The surface this nanobody (VHH) covers is a mostly helical face of coiled-coil-helix-coiled-coil-helix domain-containing protein 7, from Diptera, together with a loop near its C-terminus.

Target: MPRNPDAEKDNPCLKEQELSYKCLNKNNFNREACEVYFANYKNCKDFWHKIRSDRRSKGIAPYLPPVEEREAIKAEYMKSKPKQ

Starting binder: QVQLVESGGALVQPGGSLRLSCAASGRTFSTYAVRWYRQAPGKEREWVAYISLIGGSTLYEDSVKGRFTISRDDARNTVYLQMNSLKPEDTAVYYCAAGRLTLSGEYDYWGQGTQVTVSS

Folding the sequences together gives this model.
């Protein structure tokens, strides 16, 4: 697995993915012990999938935002709509 | 179903500190991301802070960065908002909200709020 500084460029959920692997390694690959980590990783992926889809529909490239814009994009989403 | 109860709101002088608590019953917080919102009289509800599942990341509205800290204690089933250097413009009812599936979760559970008043 590459330790490339550019890995975050292509994977906005790299930290969440690594936390899941760390949990599995610490728990002898017992998946039940790590379900919250998998949920955390899935939630991250779902968020960025939605962001990519929204930007694609509006023609805003790059569809995955650059690393430096991601914190601001999360904050914008929080401001504009709490879910239900 | 999750029921959320905020507590810790009080009347405090400018420059003071408070710690708000958001306690869950019925289910654990560990599978929820949690957000704090606030609403002053006559104003729209605004987002204040966010903490992810397992506490891996936090995010703050610009006006509270450096003054407010969100944290979680999953063993106590509670999320905290430590508020320092309070200003009159921080006066509001503070609500916690918990949602499954992160920032883009389909449902949020909301508490009934706790009043914070910062008066000179």
């Amino acid at each position: 697995m590459p330790r490339n500084p550019d890995a975050e460029k292509d994977n906005p959920c790299l930290k969440e993915q690594e936390l899941s692997y760390k949990c599995l390694n610490k728990n002898n690959f017992n998946r039940e012990a790590c379900e919250v980590y998998f949920a955390n990783y899935k939630n991250c992926k779902d968020f960025w999938h939605k962001i990519r889809s929204d930007r694609r529909s509006k023609g805003i490239a790059p569809y995955l935002p650059p690393v430096e814009e991601r914190e601001a994009i999360k904050a914008e989403y929080m401001k504009s709509k709490p879910k239900q | 179903q999750v029921q959320l109860v905020e507590s810790g709101g009080a009347l405090v002088q400018p420059g003071g500190s408070l710690r708000l608590s958001c306690a869950a019953s019925g289910r654990t917080f560990s599978t929820y991301a949690v957000r704090w919102y606030r609403q002053a009289p006559g104003k729209e509800r605004e987002w204040v802070a966010y903490i992810s599942l397992i506490g891996g990341s936090t995010l703050y509205e610009d006006s509270v960065k450096g003054r407010f800290t969100i944290s979680r204690d999953d063993a106590r089933n509670t999320v905290y908002l430590q508020m320092n250097s309070l200003k009159p413009e921080d006066t509001a009812v503070y609500y916690c909200a918990a949602g499954r599936l992160t920032l883009s979760g389909e449902y949020d559970y909301w508490g009934q709020g706790t009043q914070v008043t910062v008066s000179s």

All structures and binding effects here are predicted from computer-built interfaces, and none is measured. Numbering is sequential along each chain and follows no antibody scheme. Each step makes one swap in the parent, the best binder so far.

## Step 1: position 50

Is Y to L at position 50, in CDR2, expected to increase affinity for the target?

Result: No; a large decrease is expected. The tyrosine rests against target M78, while the leucine variant has no reliable modelled pose. The aromatic ring may be what suits the methionine.

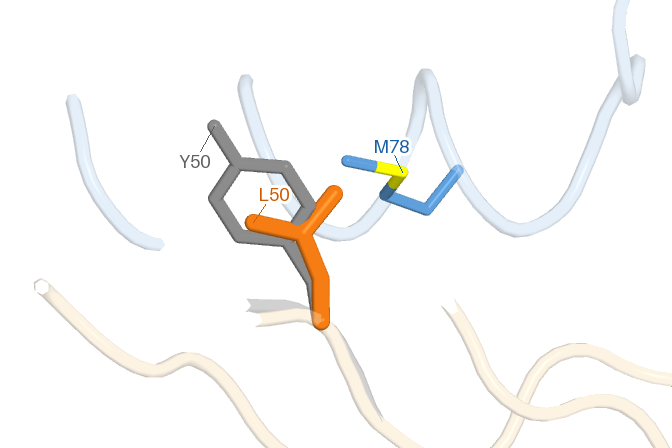
Y to L at position 50, overlaid on the parent's pose by target M78, with the old side chain gray, the new orange and the target blue. Dashes in these pictures mark polar contacts in a single prediction; the text counts only contacts that most of the models share.

## Step 2: position 50

Predict the direction in which Y to I at position 50 shifts affinity.

Result: Downward; predicted affinity drops sharply. Without the ring against target M78, the binder again cannot be placed with confidence. Hydrophobicity alone seems insufficient, and Y50 stays.

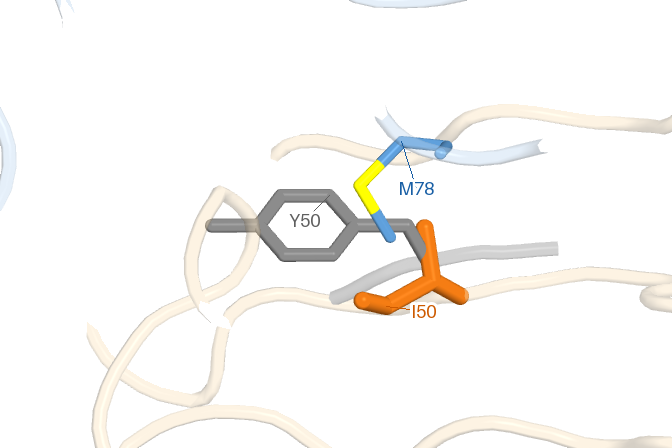
Y to I at position 50, beside target M78.

## Step 3: position 30

In your opinion, does S to A at position 30, in CDR1, push affinity up or down?

Result: Neither direction, the prediction suggests. Both residues only graze target V36, so the hydroxyl probably contributes little. Binder W47 loses its contact with target K79, and the parent is kept.

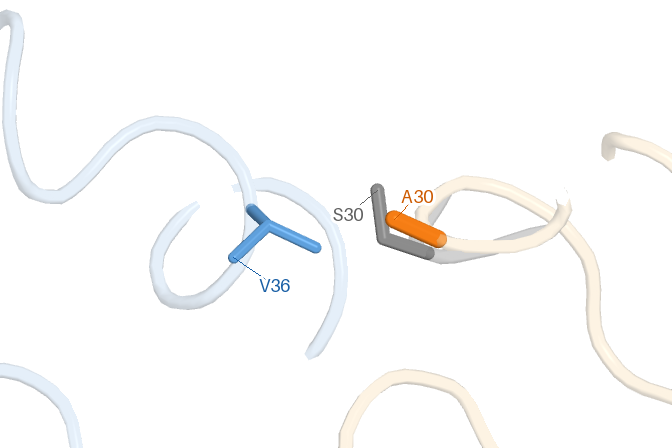
S to A at position 30, near target V36.

## Step 4: position 59

Is L to K at position 59, in CDR2, expected to increase affinity?

Result: No; a steep fall is expected. Leucine lies against target E71 and K74, whereas lysine leaves the pose uncertain. Although it could pair with E71, its charge may be unwelcome beside K74.

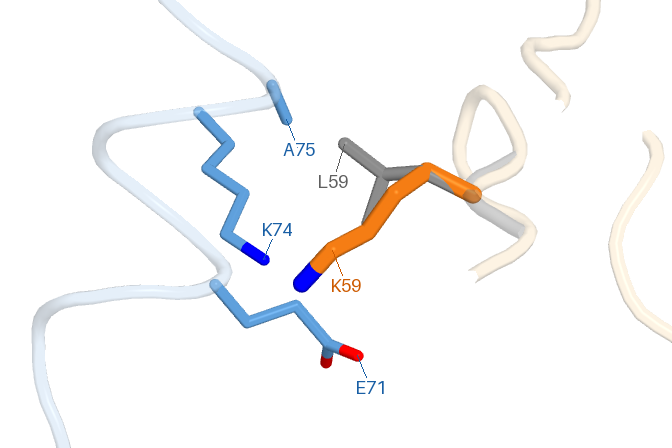
L to K at position 59, overlaid on the parent's pose by target E71, K74 and A75.

## Step 5: position 54

Predict how I to H at position 54, in CDR2, shifts affinity.

Result: Far downward, by prediction. Isoleucine nestles against target V36, Y37 and N40, but histidine yields no dependable pose. A polar ring probably fits this largely nonpolar patch poorly.

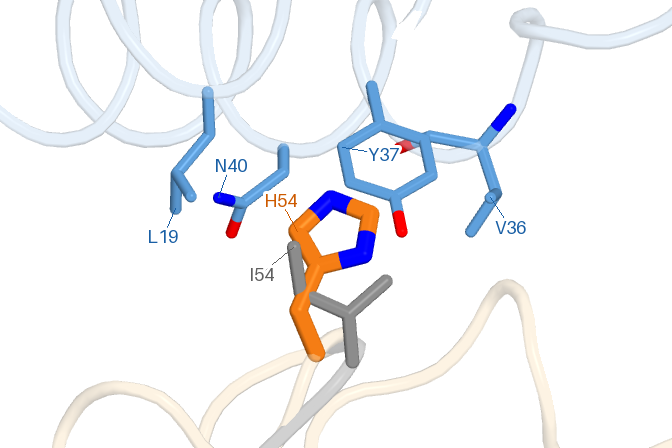
I to H at position 54, overlaid on the parent's pose by target L19, V36, Y37 and N40.

## Step 6: position 107

Would you say Y to F at position 107, in CDR3, pushes affinity up or down?

Result: Neither; computed affinity is about the same. Tyrosine brushes target K83 and phenylalanine brushes K81, suggesting a peripheral position. Binder T102 gains a backbone hydrogen bond to target N43, but the swap is not kept.

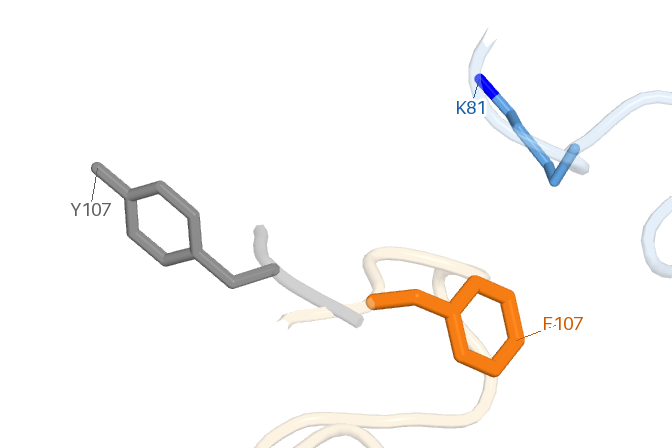
Y to F at position 107, with the parent overlaid on the new pose by target K81.

## Step 7: position 53

Is L to T at position 53, in CDR2, expected to raise affinity?

Result: No; a decrease is expected. Leucine covers target A39 and N40, and the threonine variant has no trustworthy pose. The shorter, more polar side chain may fail to cover that surface.

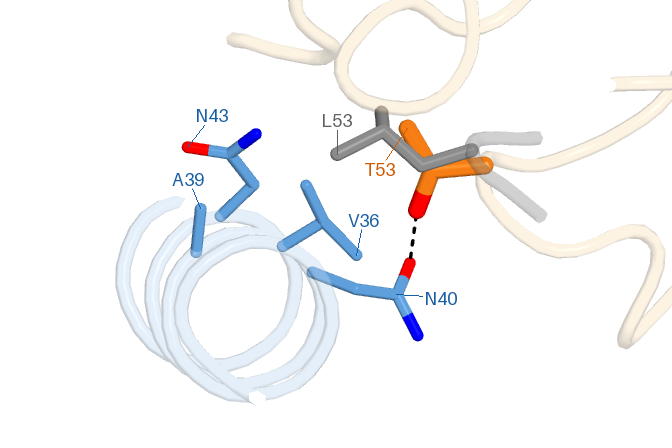
L to T at position 53, with target V36, A39, N40 and N43.

## Step 8: position 56

Predict the direction in which G to D at position 56, in CDR2, shifts affinity.

Result: Upward; predicted affinity rises. Glycine offers only a backbone hydrogen bond to target K15. Aspartate keeps it, leans on target L19 and hydrogen-bonds to N40, while binder L53 reaches target V36. These gains apparently outweigh the nearby negative charge of target E16. This variant becomes the parent.

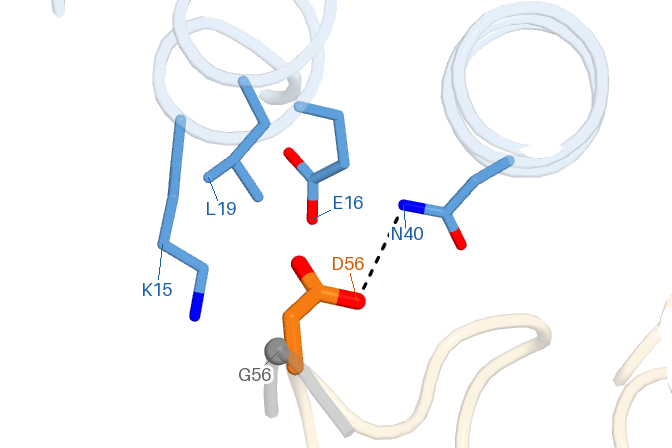
G to D at position 56, with target K15, E16, L19 and N40.

## Step 9: position 54

Do you think I to Q at position 54 pushes affinity up or down?

Result: Down, in the model. Glutamine trades target V36, Y37 and N40 for L19, and the pose shifts. Some contacts form elsewhere, but binder W47 loses target A75 and M78. A nonpolar residue at 54 may help hold the whole binder in position.

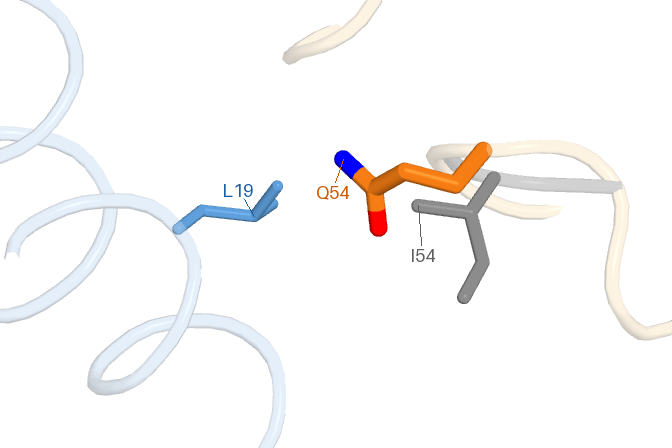
I to Q at position 54, with the parent overlaid on the new pose by target L19.

## Step 10: position 102

Is T to A at position 102, in CDR3, expected to increase affinity?

Result: Yes, an increase is expected. Threonine hardly reaches target N43, whereas alanine sits against D46 and its backbone hydrogen-bonds to target Y77. Binder L101 replaces L103 against target F47, and binder L53 exchanges target V36 for N43. The smaller side chain may let the loop settle closer. A102 joins D56 in the parent.

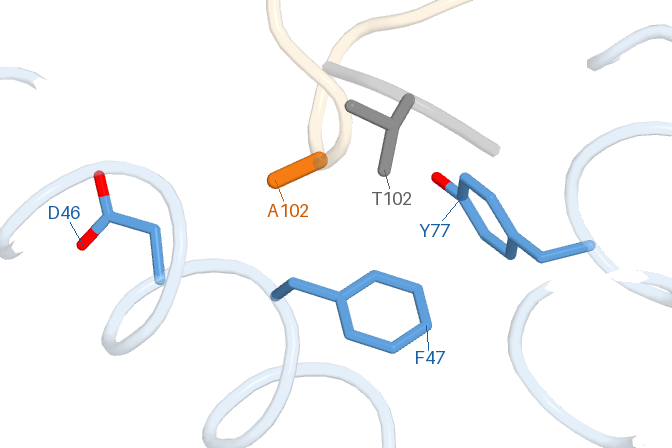
T to A at position 102, with the earlier binder overlaid on the new pose by target D46, F47 and Y77.

## Step 11: position 56

Predict how D to G at position 56 shifts affinity.

Result: Downward; a large drop is predicted. Aspartate touches target K15 and L19 and hydrogen-bonds to K15 and N40, while glycine now holds no lasting contact. Losing the side chain and loosening the backbone may both contribute.

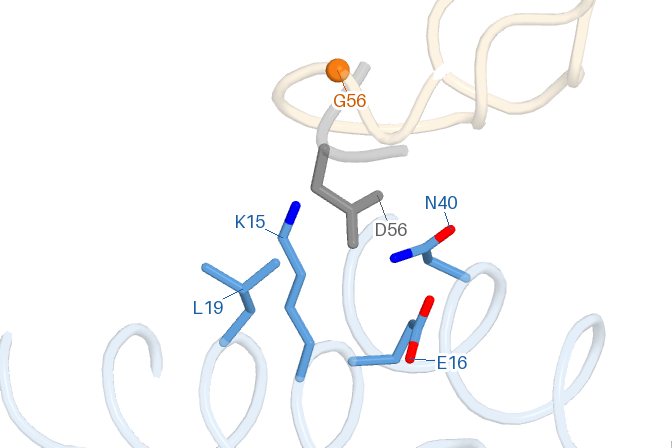
D to G at position 56, with target K15, E16, L19 and N40.

## Step 12: position 54

In your view, does I to Y at position 54 push affinity up or down?

Result: Down, by a wide predicted margin. Isoleucine's fit against target V36, Y37 and N40 gives way to an uncertain pose. Tyrosine is plausibly too bulky here.

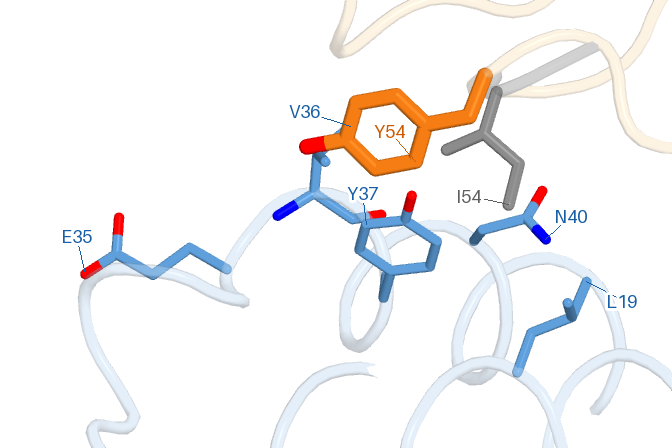
I to Y at position 54, overlaid on the parent's pose by target L19, E35, V36, Y37 and N40.

## Step 13: position 56

Is D to T at position 56 expected to increase affinity?

Result: No; a decrease is expected. Threonine retains both hydrogen bonds and the contact with target L19, and removes the like charge near E16. However, it no longer presses against target K15, and binder L53 and L101 lose contact with target N43. Aspartate's charge may suit the nearby lysine, though no salt bridge is modelled.

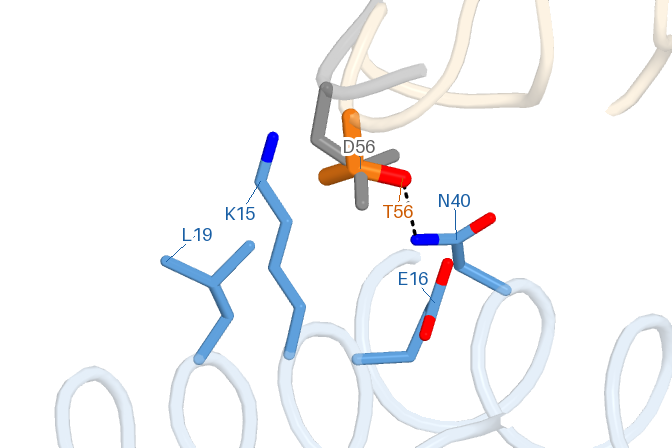
D to T at position 56, with target K15, E16, L19 and N40.

## Step 14: position 33

Predict the direction in which A to P at position 33, in CDR1, shifts affinity.

Result: Upward; a rise is predicted. Alanine makes no consistent contact, while proline meets target N43. Binder Y37 gains a hydrogen bond to the backbone of target K81, and binder Y50 and S104 reach target K74 and K81 respectively. Proline's ring may both fill space and stiffen the loop. P33 is carried forward.

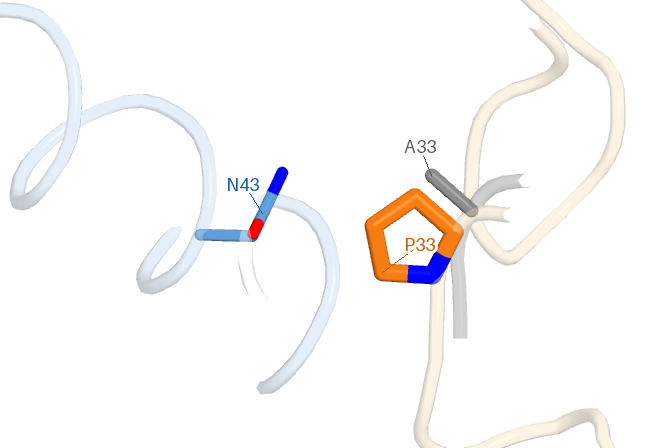
A to P at position 33, beside target N43.

## Step 15: position 54

Would you say I to L at position 54 pushes affinity up or down?

Result: Neither direction, according to the model. Leucine touches target V36, Y37 and N40 just as isoleucine does, so a similarly sized aliphatic residue seems acceptable. The parent keeps I54.

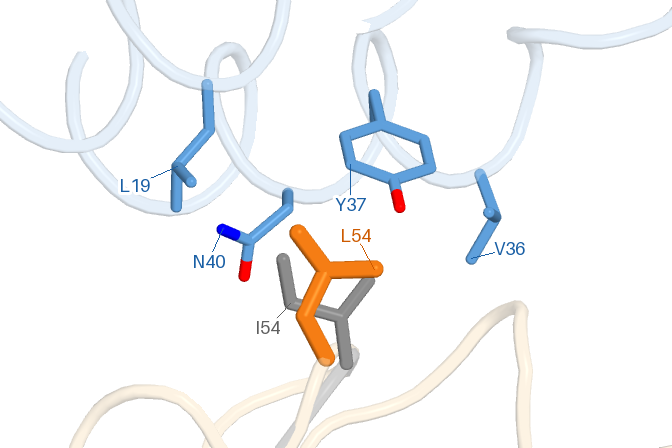
I to L at position 54, with target L19, V36, Y37 and N40.

## Step 16: position 54

Is I to F at position 54 expected to raise affinity?

Result: No; a large decrease is expected. With phenylalanine replacing the isoleucine against target V36, Y37 and N40, no convincing pose emerges. Both are nonpolar, which points to size or shape.

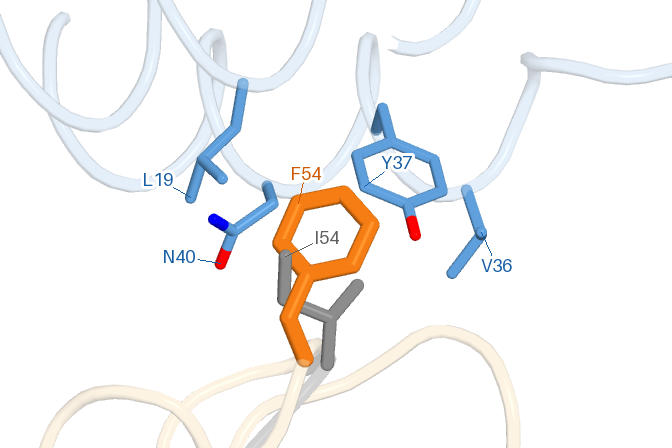
I to F at position 54, overlaid on the parent's pose by target L19, V36, Y37 and N40.

## Step 17: position 59

Predict how L to Y at position 59 shifts affinity.

Result: Downward; computed affinity falls steeply. Tyrosine keeps target E71 and K74, exchanges A75 for M78 and adds a hydrogen bond to K74. Yet the contacts that binder Y37, Y50 and S104 gain in step 14 disappear. The larger ring may disturb the surrounding fit.

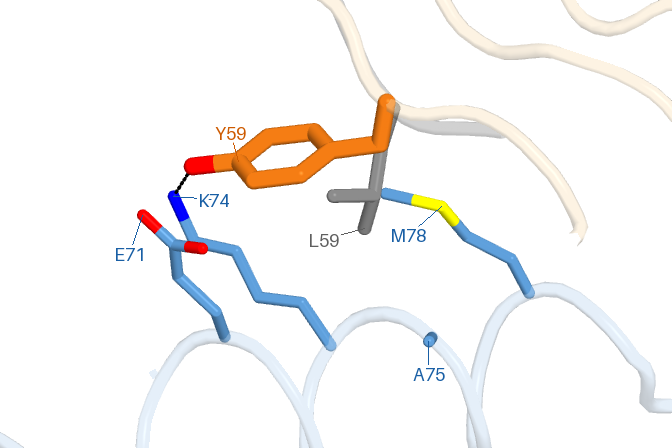
L to Y at position 59, with target E71, K74, A75 and M78.

## What this target wants

The best design carries A to P at position 33, G to D at position 56 and T to A at position 102. Its interface is confidently modelled, and it is predicted to bind far better than the start.

Final binder: QVQLVESGGALVQPGGSLRLSCAASGRTFSTYPVRWYRQAPGKEREWVAYISLIGDSTLYEDSVKGRFTISRDDARNTVYLQMNSLKPEDTAVYYCAAGRLALSGEYDYWGQGTQVTVSS

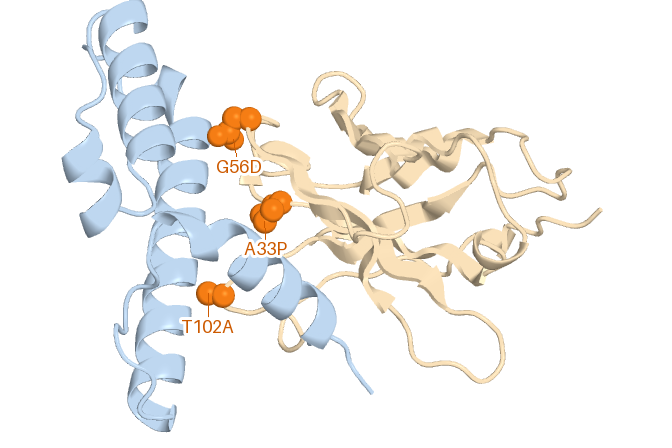
The final complex, with the target pale blue, the binder pale orange and the swapped side chains as orange spheres.

The predictions favor medium-sized aliphatic side chains in CDR2: leucine at 53 against target A39, N40 and N43, isoleucine or leucine at 54 against target V36, Y37 and N40, and leucine at 59 against target E71, K74 and A75. They also favor tyrosine at 50 on target M78, aspartate at 56 hydrogen-bonded to target N40, proline at 33 on target N43, and a small alanine at 102 with its backbone bonded to target Y77.

Binder R35, Y37, W47 and W110 cover the target from A75 to P82, binder L101 lies on target F47 and M78, and binder R100 forms a salt bridge with target D46, though no swap tests these positions.

The predictions disfavor rings or glutamine at 54, leucine or isoleucine at 50, threonine at 53, glycine or threonine at 56, and lysine or tyrosine at 59. The conservative swaps at peripheral positions 30 and 107 make little predicted difference.